The target is a putative FAD-dependent oxidoreductase from Bordetella holmesii, possibly a single domain of it: MSPGSVAADAPITDDLSRQWWLQVLDGGFTLAWFGGEQAPDGQTLANLSALADHPLAPRIVLIRPAGARWQAEPGACCVTDTAGMLAARYDAQPGTCYLIRPDQHIAARRRDTDTVALSAALRRAAGHP

The starting binder is an antibody Fv, numbered sequentially along each chain: VH: EVQLLESGGRLVQPGGSLTLSCAASGFTLSDQSISWLRQAPGKGLEWVSGIRGGGSSTYYAASVKGRFTISRDNSKNTLYLQMNSLTADDTAVYYCAKIWGFFTPEDGRAYWGQGTLVTVSS VL: DIQMTQSPSTLSASVGDRVNITCRASQSISIYLAWYQQKPGKAPKFLMYKGSNLDTGVPSRFSGSGSGTEFTLTISSLQPDDFATYYCQHAVFLRLTFGQGTKVEIK

Here is the predicted structure of the unmutated complex.
């Protein structure tokens, strides 16, 4: 899904009884990270955790594939891609992340958690040079 | 300049309730992630609760979850901690703090209030 | 959750001494560690972030090193103003964790 596109909806499951991806988007910036069968490695978690502390305070959402059994870190939002449709619609592989604007448009897509690049994308999306 | 000023700490009985306030100046409170921390007499620092900047997500330490509620009033630029079912283990100096700001070094460092003392004793 | 363990718990030193304080994390935290100084009756003061980057106005005798699970705060020549308790700190998704502290006392 290219930058500038409207964020697509998909079915999900979470611990707040939400059933749709767009219900998870809360009107702030969202950094969605697509996981695989294995828990995120320590460097990935450290980078995502540091981005949560960014001045623009993006909400970090971990997307767990159906059948994966790892648990999210306390404090992180986690949803399950129940039918695999979220990953399919977002053309996402394990390690893919999306920055989503408050207006539900895609601001950036990456295959890594490069905190310098993601911080720059956040600033650009907020109208900062 | 950035300032955080806690108030409301006092002596309360076990099982009692208390609300702490943290008045913020020099920044917009709702734009920043802010935490309550505490320090029991002669002990180390313990994180208690946090609220996300740019949103309303709240977080709690296991020791206080279900008893404490963090909130903010954006019109007053003030953070609150409502504490219920207090025990002697909750006796501490309570600080509000702007958390470590990873991506804005000049503006992203931690700022602390001076603290307010809560004593839970019969 | 990640636990932060400092050593030593207490350290006696004289003015001019070189002081090292270690912080160990129970799992890798990359470079994302902060150091704080606290004097009795005062709020903690921020010293450095990302394991080694000094906050504005912190004297150059303070330095930090490490990554992963082991970090060190060094004071190259201890001054009277440096007798305090030092804390390391990490955050996981806005949940803060502190080491138990290292008290640096005058010998």
């Amino acid at each position: 899904m290219s930058p500038g596109s409207v964020a697509a909806d998909a079915p999900i499951t979470d611990d707040l009884s939400r059933q749709w991806w767009l219900q998870v988007l809360d009107g702030g910036f969202t950094l969605a990270w697509f996981g695989g069968e294995q828990a995120p490695d320590g460097q990935t978690l450290a980078n995502l955790s540091a981005l949560a502390d960014h001045p623009l305070a993006p909400r970090i959402v971990l997307i767990r594939p159906a059948g994966a059994r790892w648990q999210a870190e306390p404090g992180a939002c986690c949803v399950t891609d129940t039918a695999g449709m979220l990953a399919a619609r977002y053309d996402a592989q394990p390690g893919t992340c999306y920055l989503i604007r408050p207006d539900q448009h895609i601001a950036a897509r990456r295959r890594d958690t490069d905190t310098v690049a993601l911080s720059a994308a956040l600033r650009r999306a907020a109208g900062h040079p | 300049e950035v300032q955080l000023l806690e108030s409301g700490g006092r002596l309360v009985q076990p099982g009692g309730s208390l609300t702490l306030s943290c008045a913020a100046s020099g920044f917009t409170l709702s734009d920043q992630s802010i935490s309550w921390l505490r320090q029991a007499p002669g002990k180390g620092l313990e994180w208690v609760s946090g609220i996300r900047g740019g949103g309303s997500s709240t977080y709690y330490a296991a020791s206080v979850k279900g008893r404490f509620t963090i909130s903010r009033d954006n019109s007053k630029n003030t953070l609150y901690l409502q504490m219920n079912s207090l025990t002697a283990d909750d006796t501490a100096v309570y600080y509000c703090a702007k958390i470590w700001g990873f991506f804005t070094p000049e503006d992203g460092r931690a700022y602390w209030g001076q603290g307010t003392l809560v004593t839970v004793s019969s | 959750d990640i636990q932060m363990t400092q050593s030593p718990s207490t350290l006696s030193a004289s003015v001019g001494d070189r002081v090292n304080i270690t912080c160990r994390a129970s799992q890798s935290i990359s470079i994302y560690l902060a150091w704080y100084q606290q004097k009795p009756g005062k709020a903690p003061k921020f010293l450095m972030y990302k394991g080694s980057n000094l906050d504005t106005g912190v004297p150059s005798r303070f330095s930090g090193s490490g990554s992963g699970t082991e970090f060190t705060l060094t004071i190259s020549s201890l001054q009277p103003d440096d007798f305090a308790t030092y804390y390391c700190q990490h955050a996981v998704f806005l949940r803060l964790t502190f080491g138990q502290g290292t008290k640096v006392e005058i010998k």

The site centres on the target's helical stretch from G42 to D53, with loops around D26, A57 and E73 and nearby helix residues T115 and S119. At the start, light-chain Y32 and F93 and heavy-chain F102 and F103 lie against that stretch, while heavy-chain R52 forms a salt bridge with target D26. All structures and binding effects here are computed, not measured. Each mutant is built on, and compared with, the best design so far, called the template.

What is the likely effect of heavy-chain S57→T with light-chain Y32→R?

Result: A large predicted loss. Light-chain Y32, in CDR-L1, rests on target A46 and A50 and hydrogen-bonds to N47, whereas heavy-chain S57 only grazes target R59. The mutant cannot be placed reliably. A flexible, charged arginine may cover those alanines poorly, though neither replacement is tested alone.

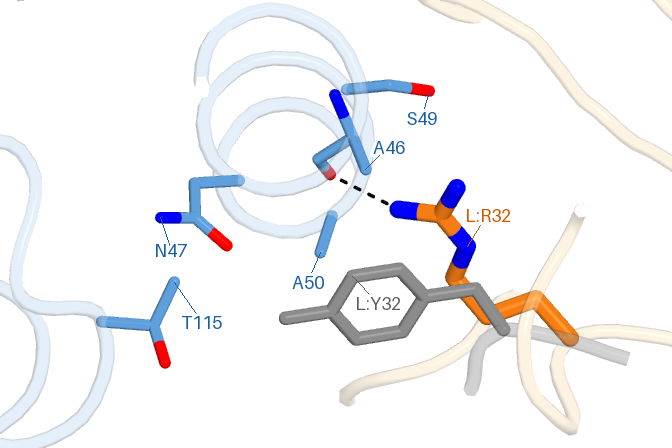
Light-chain Y32→R near target A46, N47 and A50, with the old side chain gray, the new one orange and target residues blue. Dashes in these pictures mark polar contacts in a single prediction; a bond that most other predictions lack is treated as absent in the text.

What is the predicted consequence of heavy-chain R52→Y with light-chain Y32→W and F93→Y?

Result: Decline, and a steep one. No dependable pose emerges. Tyrosine cannot reproduce heavy-chain R52's salt bridge, tryptophan adds bulk over the target helix, and light-chain F93, in CDR-L3, acquires a hydroxyl amid target L45, L48 and I60. Any of these could be responsible.

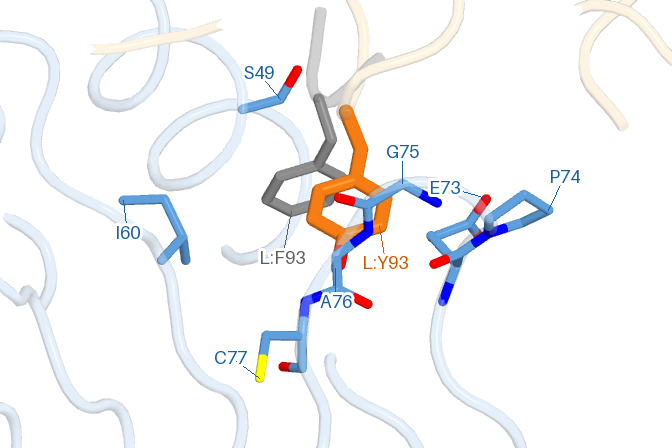
Light-chain F93→Y, overlaid on the template's pose, near target S49, I60 and E73.

Do heavy-chain G54→R and light-chain S30→N and Y32→F make this a better binder?

Result: Yes, by prediction, and this mutant becomes the template. The pose shifts. Where glycine only brushed target G28, heavy-chain R54 in CDR-H2 pairs with target D26 and hydrogen-bonds to the backbone of F29 and A57, while heavy-chain R52 loses its hold there. Light-chain N30 bonds to target N47 where serine bonded to Q43. Light-chain F32 gives up the N47 bond but still covers target A46 and A50 and adds T115. Light-chain Q27 also gains a bond to the target's G42 backbone. The arginine's network looks valuable, but the replacements share the credit.

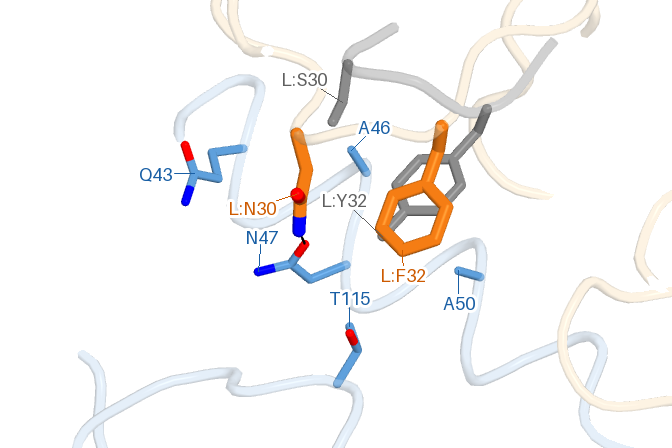
Light-chain Y32→F and S30→N near target Q43, A46, N47, A50 and T115.

Is binding expected to be stronger or weaker with heavy-chain G55→D and F103→T?

Result: Stronger, and both replacements enter the template. Heavy-chain D55 lightly touches target R59, where glycine had no lasting contact, so their opposite charges may help. In CDR-H3, heavy-chain F103 lay against target H54, P55 and S119; the smaller threonine meets A50 and L51 instead. A large ring seems unnecessary here.

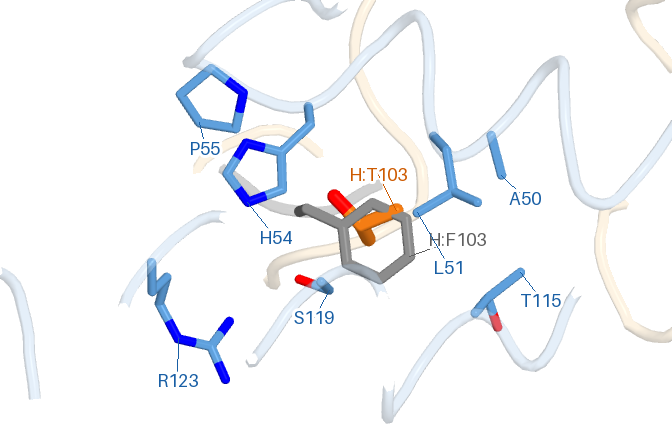
Heavy-chain F103→T near target A50, L51, H54, P55 and S119.

What are heavy-chain D55→S and I99→V with light-chain I29→Y likely to do?

Result: Likely a large loss in binding, with no trustworthy pose. The original residues merely skim target R59, D53 and the G42/A46 area, respectively, so their contacts explain little. The bulky tyrosine might distort CDR-L1.

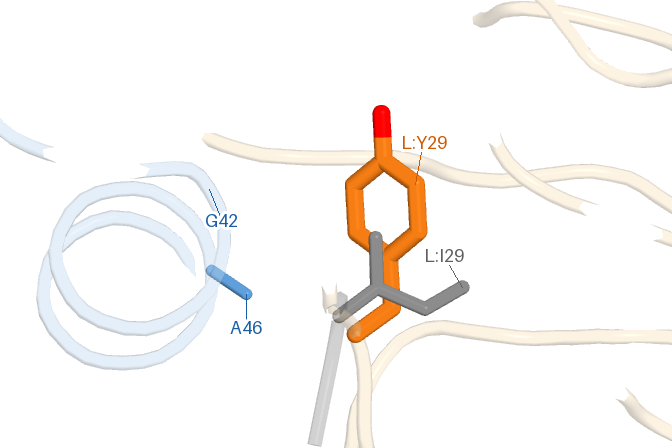
Light-chain I29→Y, overlaid on the template's pose, near target G42 and A46.

Which word describes the predicted binding change from heavy-chain G101→A and F102→L?

Result: None, so the template stays. Heavy-chain A101 grazes target D53 just as glycine did, and heavy-chain L102 leans on target S49 where phenylalanine leaned on A50. Leucine appears to be an adequate hydrophobic substitute in this part of CDR-H3.

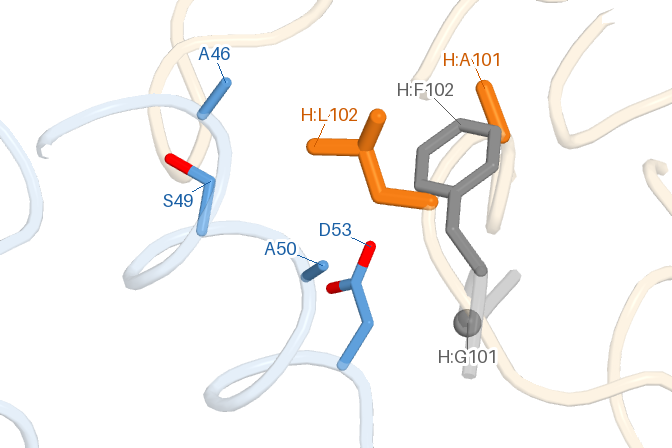
Heavy-chain F102→L and G101→A near target S49, A50 and D53.

Do heavy-chain I99→V and T103→V with light-chain F93→L improve the binder?

Result: No, they are predicted to make it worse. Neither valine keeps a steady target contact. Light-chain L93 retains the backbone hydrogen bond to target S49 and still meets E73, G75 and A76, but loses the ring's contacts with L48, A52 and I60. Leucine may fill this hydrophobic pocket less completely.

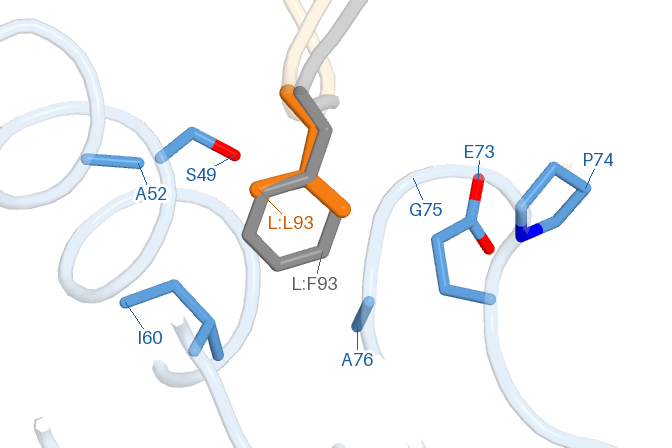
Light-chain F93→L near target S49, A52, I60 and E73.

With light-chain N30→L and F32→N, is predicted binding stronger or weaker?

Result: Much weaker, and the pose becomes uncertain. Leucine's side chain cannot make the hydrogen bond to target N47, while asparagine is small and polar for covering target A46, A50 and T115. The swap plausibly mismatches both positions.

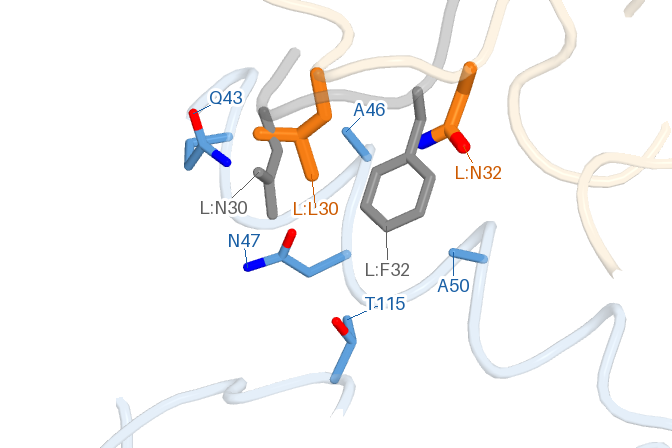
Light-chain F32→N and N30→L near target A46, N47, A50 and T115.

What is the likely effect of heavy-chain I99→V and T103→I with light-chain F32→Y?

Result: Likely no real change, and the template is kept. Light-chain Y32 preserves the ring's packing and adds a hydrogen bond to target T115, while both heavy-chain positions lose touch with the target. Since those losses are tolerated here, suspicion for the earlier decline with light-chain F93→L falls more on that leucine, although the tyrosine could be masking a cost.

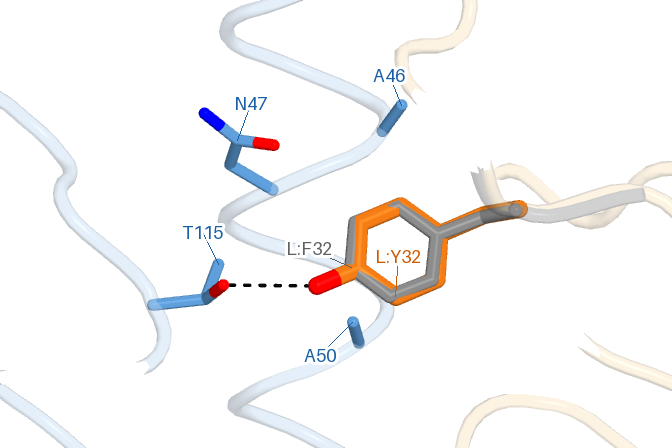
Light-chain F32→Y near target A46, A50 and T115.

What do heavy-chain R54→N and light-chain Q27→H do to modelled binding?

Result: Decline. Shorter and uncharged, heavy-chain N54 loses the salt bridge to target D26 and the bonds to the F29 and A57 backbone. Light-chain H27 only brushes target G42, to which glutamine was hydrogen-bonded. Both losses probably matter.

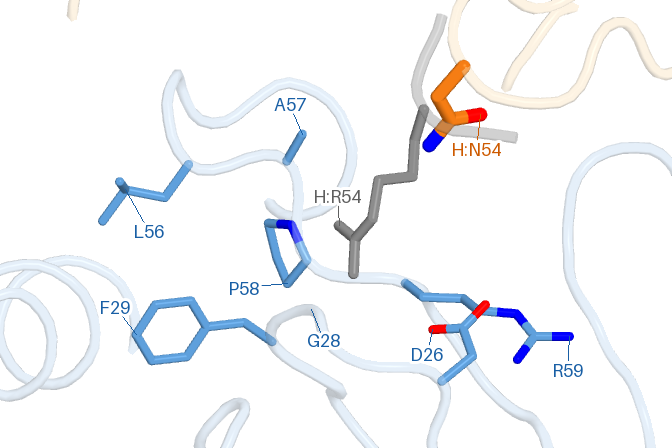
Heavy-chain R54→N near target D26, F29 and A57.

Do heavy-chain D55→F and light-chain S28→M give a better binder?

Result: No, a far worse one by prediction. Light-chain M28 keeps the backbone-to-backbone bond with target Q43 but loses serine's additional hydrogen bond to it. Heavy-chain F55 presses on target D26 instead of grazing R59, and neighbouring heavy-chain R54 loses its bonds to the target backbone. The ring may be crowding the arginine.

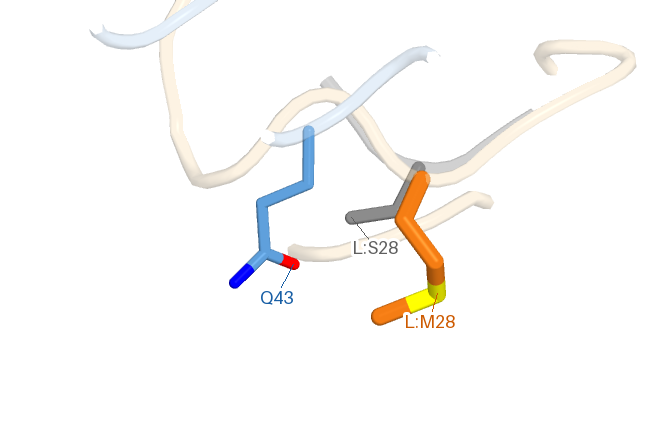
Light-chain S28→M beside target Q43.

Is stronger or weaker binding expected from heavy-chain R52→Y and G101→T with light-chain F32→L?

Result: Far weaker, with no convincing pose. In the template, heavy-chain R52 and G101 make only glancing contact with target G75 and D53. Losing the light-chain ring over target A46, A50 and T115 is a plausible cause, though either heavy-chain replacement could also disturb its loop.

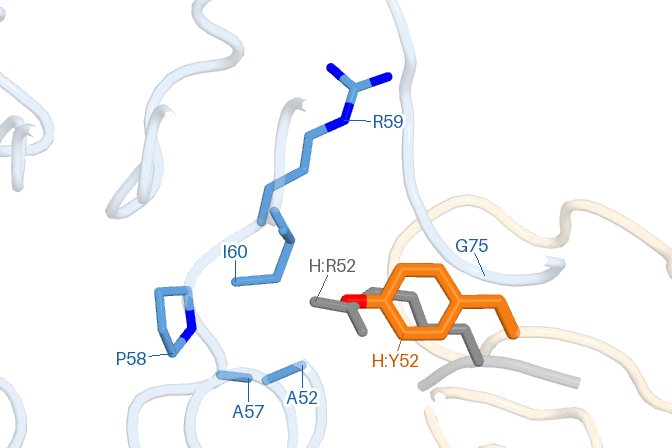
Heavy-chain R52→Y near target A57, R59 and G75.

What is the likely outcome of heavy-chain Y59→Q, W100→E and T103→Q?

Result: Likely a gain in binding, and this becomes the template. Heavy-chain Q59 lies on target P74 and G75 as tyrosine did. Heavy-chain E100 drops tryptophan's faint contact with target D53, and heavy-chain Q103 reaches target H54 instead of A50 and L51. Heavy-chain R54 also settles against target A57. Polar side chains may suit these positions, but the contacts do not clearly explain the gain.

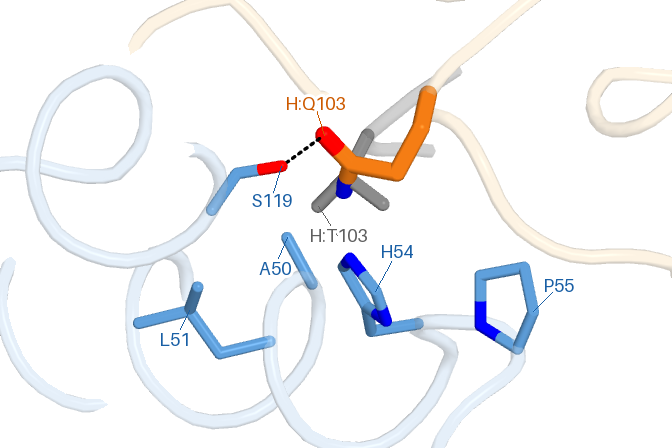
Heavy-chain T103→Q near target A50, L51 and H54.

What verdict sums up the predicted effect of heavy-chain R54→S with light-chain S28→M?

Result: Decline, by a wide margin, and no reliable pose is found. Serine lacks the arginine's charge and reach toward target D26, and methionine lacks serine's hydroxyl for target Q43. Two polar anchors are probably weakened together.

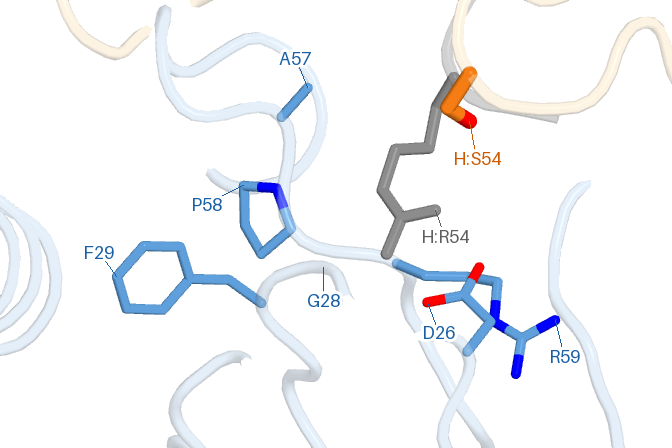
Heavy-chain R54→S, overlaid on the template's pose, near target D26, F29 and A57.

Do heavy-chain Q59→I and light-chain S28→N and V92→D make a better binder?

Result: No, predicted binding is much worse and the placement is uncertain. Light-chain V92 sits against target L45 and E73, so aspartate would put a negative charge beside a hydrophobic residue and another acid. Asparagine may also fit target Q43 less well than serine, and branched isoleucine may sit differently on target P74 and G75.

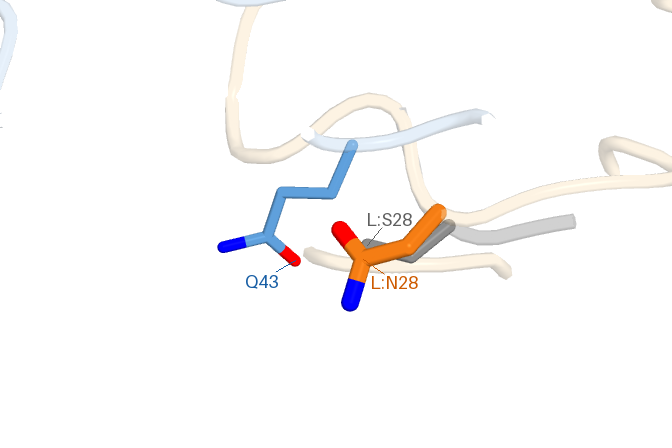
Light-chain S28→N, overlaid on the template's pose, beside target Q43.

Should heavy-chain R54→Y with Q59→I bind more strongly or more weakly?

Result: Much more weakly, by prediction. The pose shifts, and heavy-chain Y54 abandons target D26, F29 and A57, merely brushing G75. Heavy-chain I59 keeps target P74 but loses G75. Size alone seems no substitute for arginine's charge and hydrogen-bond donors.

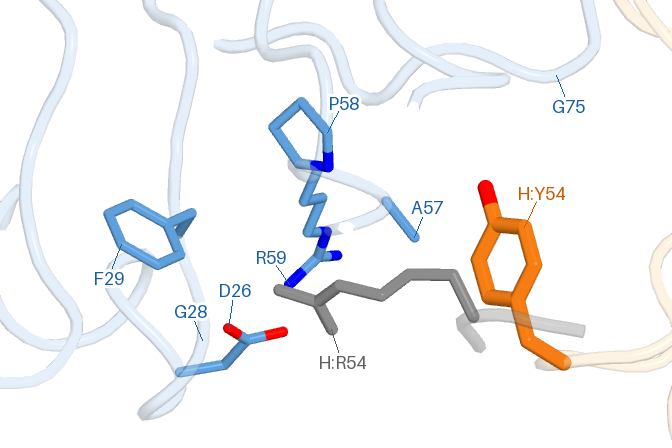
Heavy-chain R54→Y near target D26, F29, A57 and G75.

The best design overall carries heavy-chain G54→R, G55→D, Y59→Q, W100→E and F103→Q with light-chain S30→N and Y32→F. It has a confidently modelled interface and is predicted to bind far better than the start: VH: EVQLLESGGRLVQPGGSLTLSCAASGFTLSDQSISWLRQAPGKGLEWVSGIRGRDSSTQYAASVKGRFTISRDNSKNTLYLQMNSLTADDTAVYYCAKIEGFQTPEDGRAYWGQGTLVTVSS VL: DIQMTQSPSTLSASVGDRVNITCRASQSINIFLAWYQQKPGKAPKFLMYKGSNLDTGVPSRFSGSGSGTEFTLTISSLQPDDFATYYCQHAVFLRLTFGQGTKVEIK

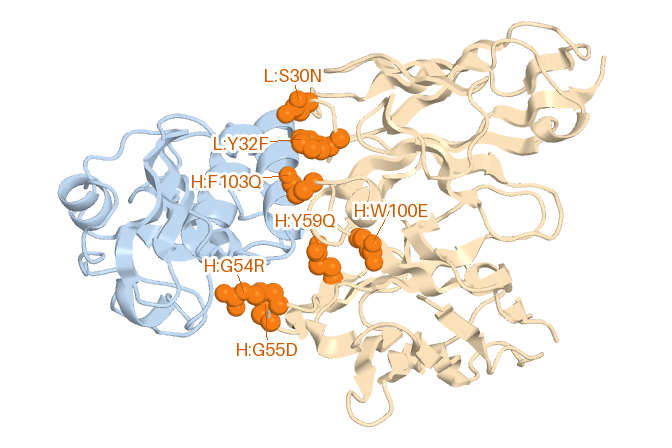
The final complex, with the target pale blue, the binder pale orange and side chains that differ from the start as orange spheres.

For this target, the predictions favor hydrophobic packing on the central helix, flanked by polar anchors, though every mutant combines replacements and single-position lessons remain inferences. The packing calls for phenylalanine at light-chain 93, in the pocket by target L48, A52 and I60; phenylalanine or tyrosine at light-chain 32, over target A46 and A50; and valine at light-chain 92, by target L45. The anchors are heavy-chain R54, for target D26 and the nearby backbone, and light-chain Q27, S28 and N30, for target G42, Q43 and N47. Heavy-chain 102 accepts phenylalanine or leucine, and heavy-chain 59, 100 and 103 accept polar side chains. The predictions argue against giving up heavy-chain R54 or placing a bulky ring just after it, replacing light-chain S28, putting tryptophan or a non-aromatic residue at light-chain 32, shrinking light-chain F93, or setting an acid beside target E73.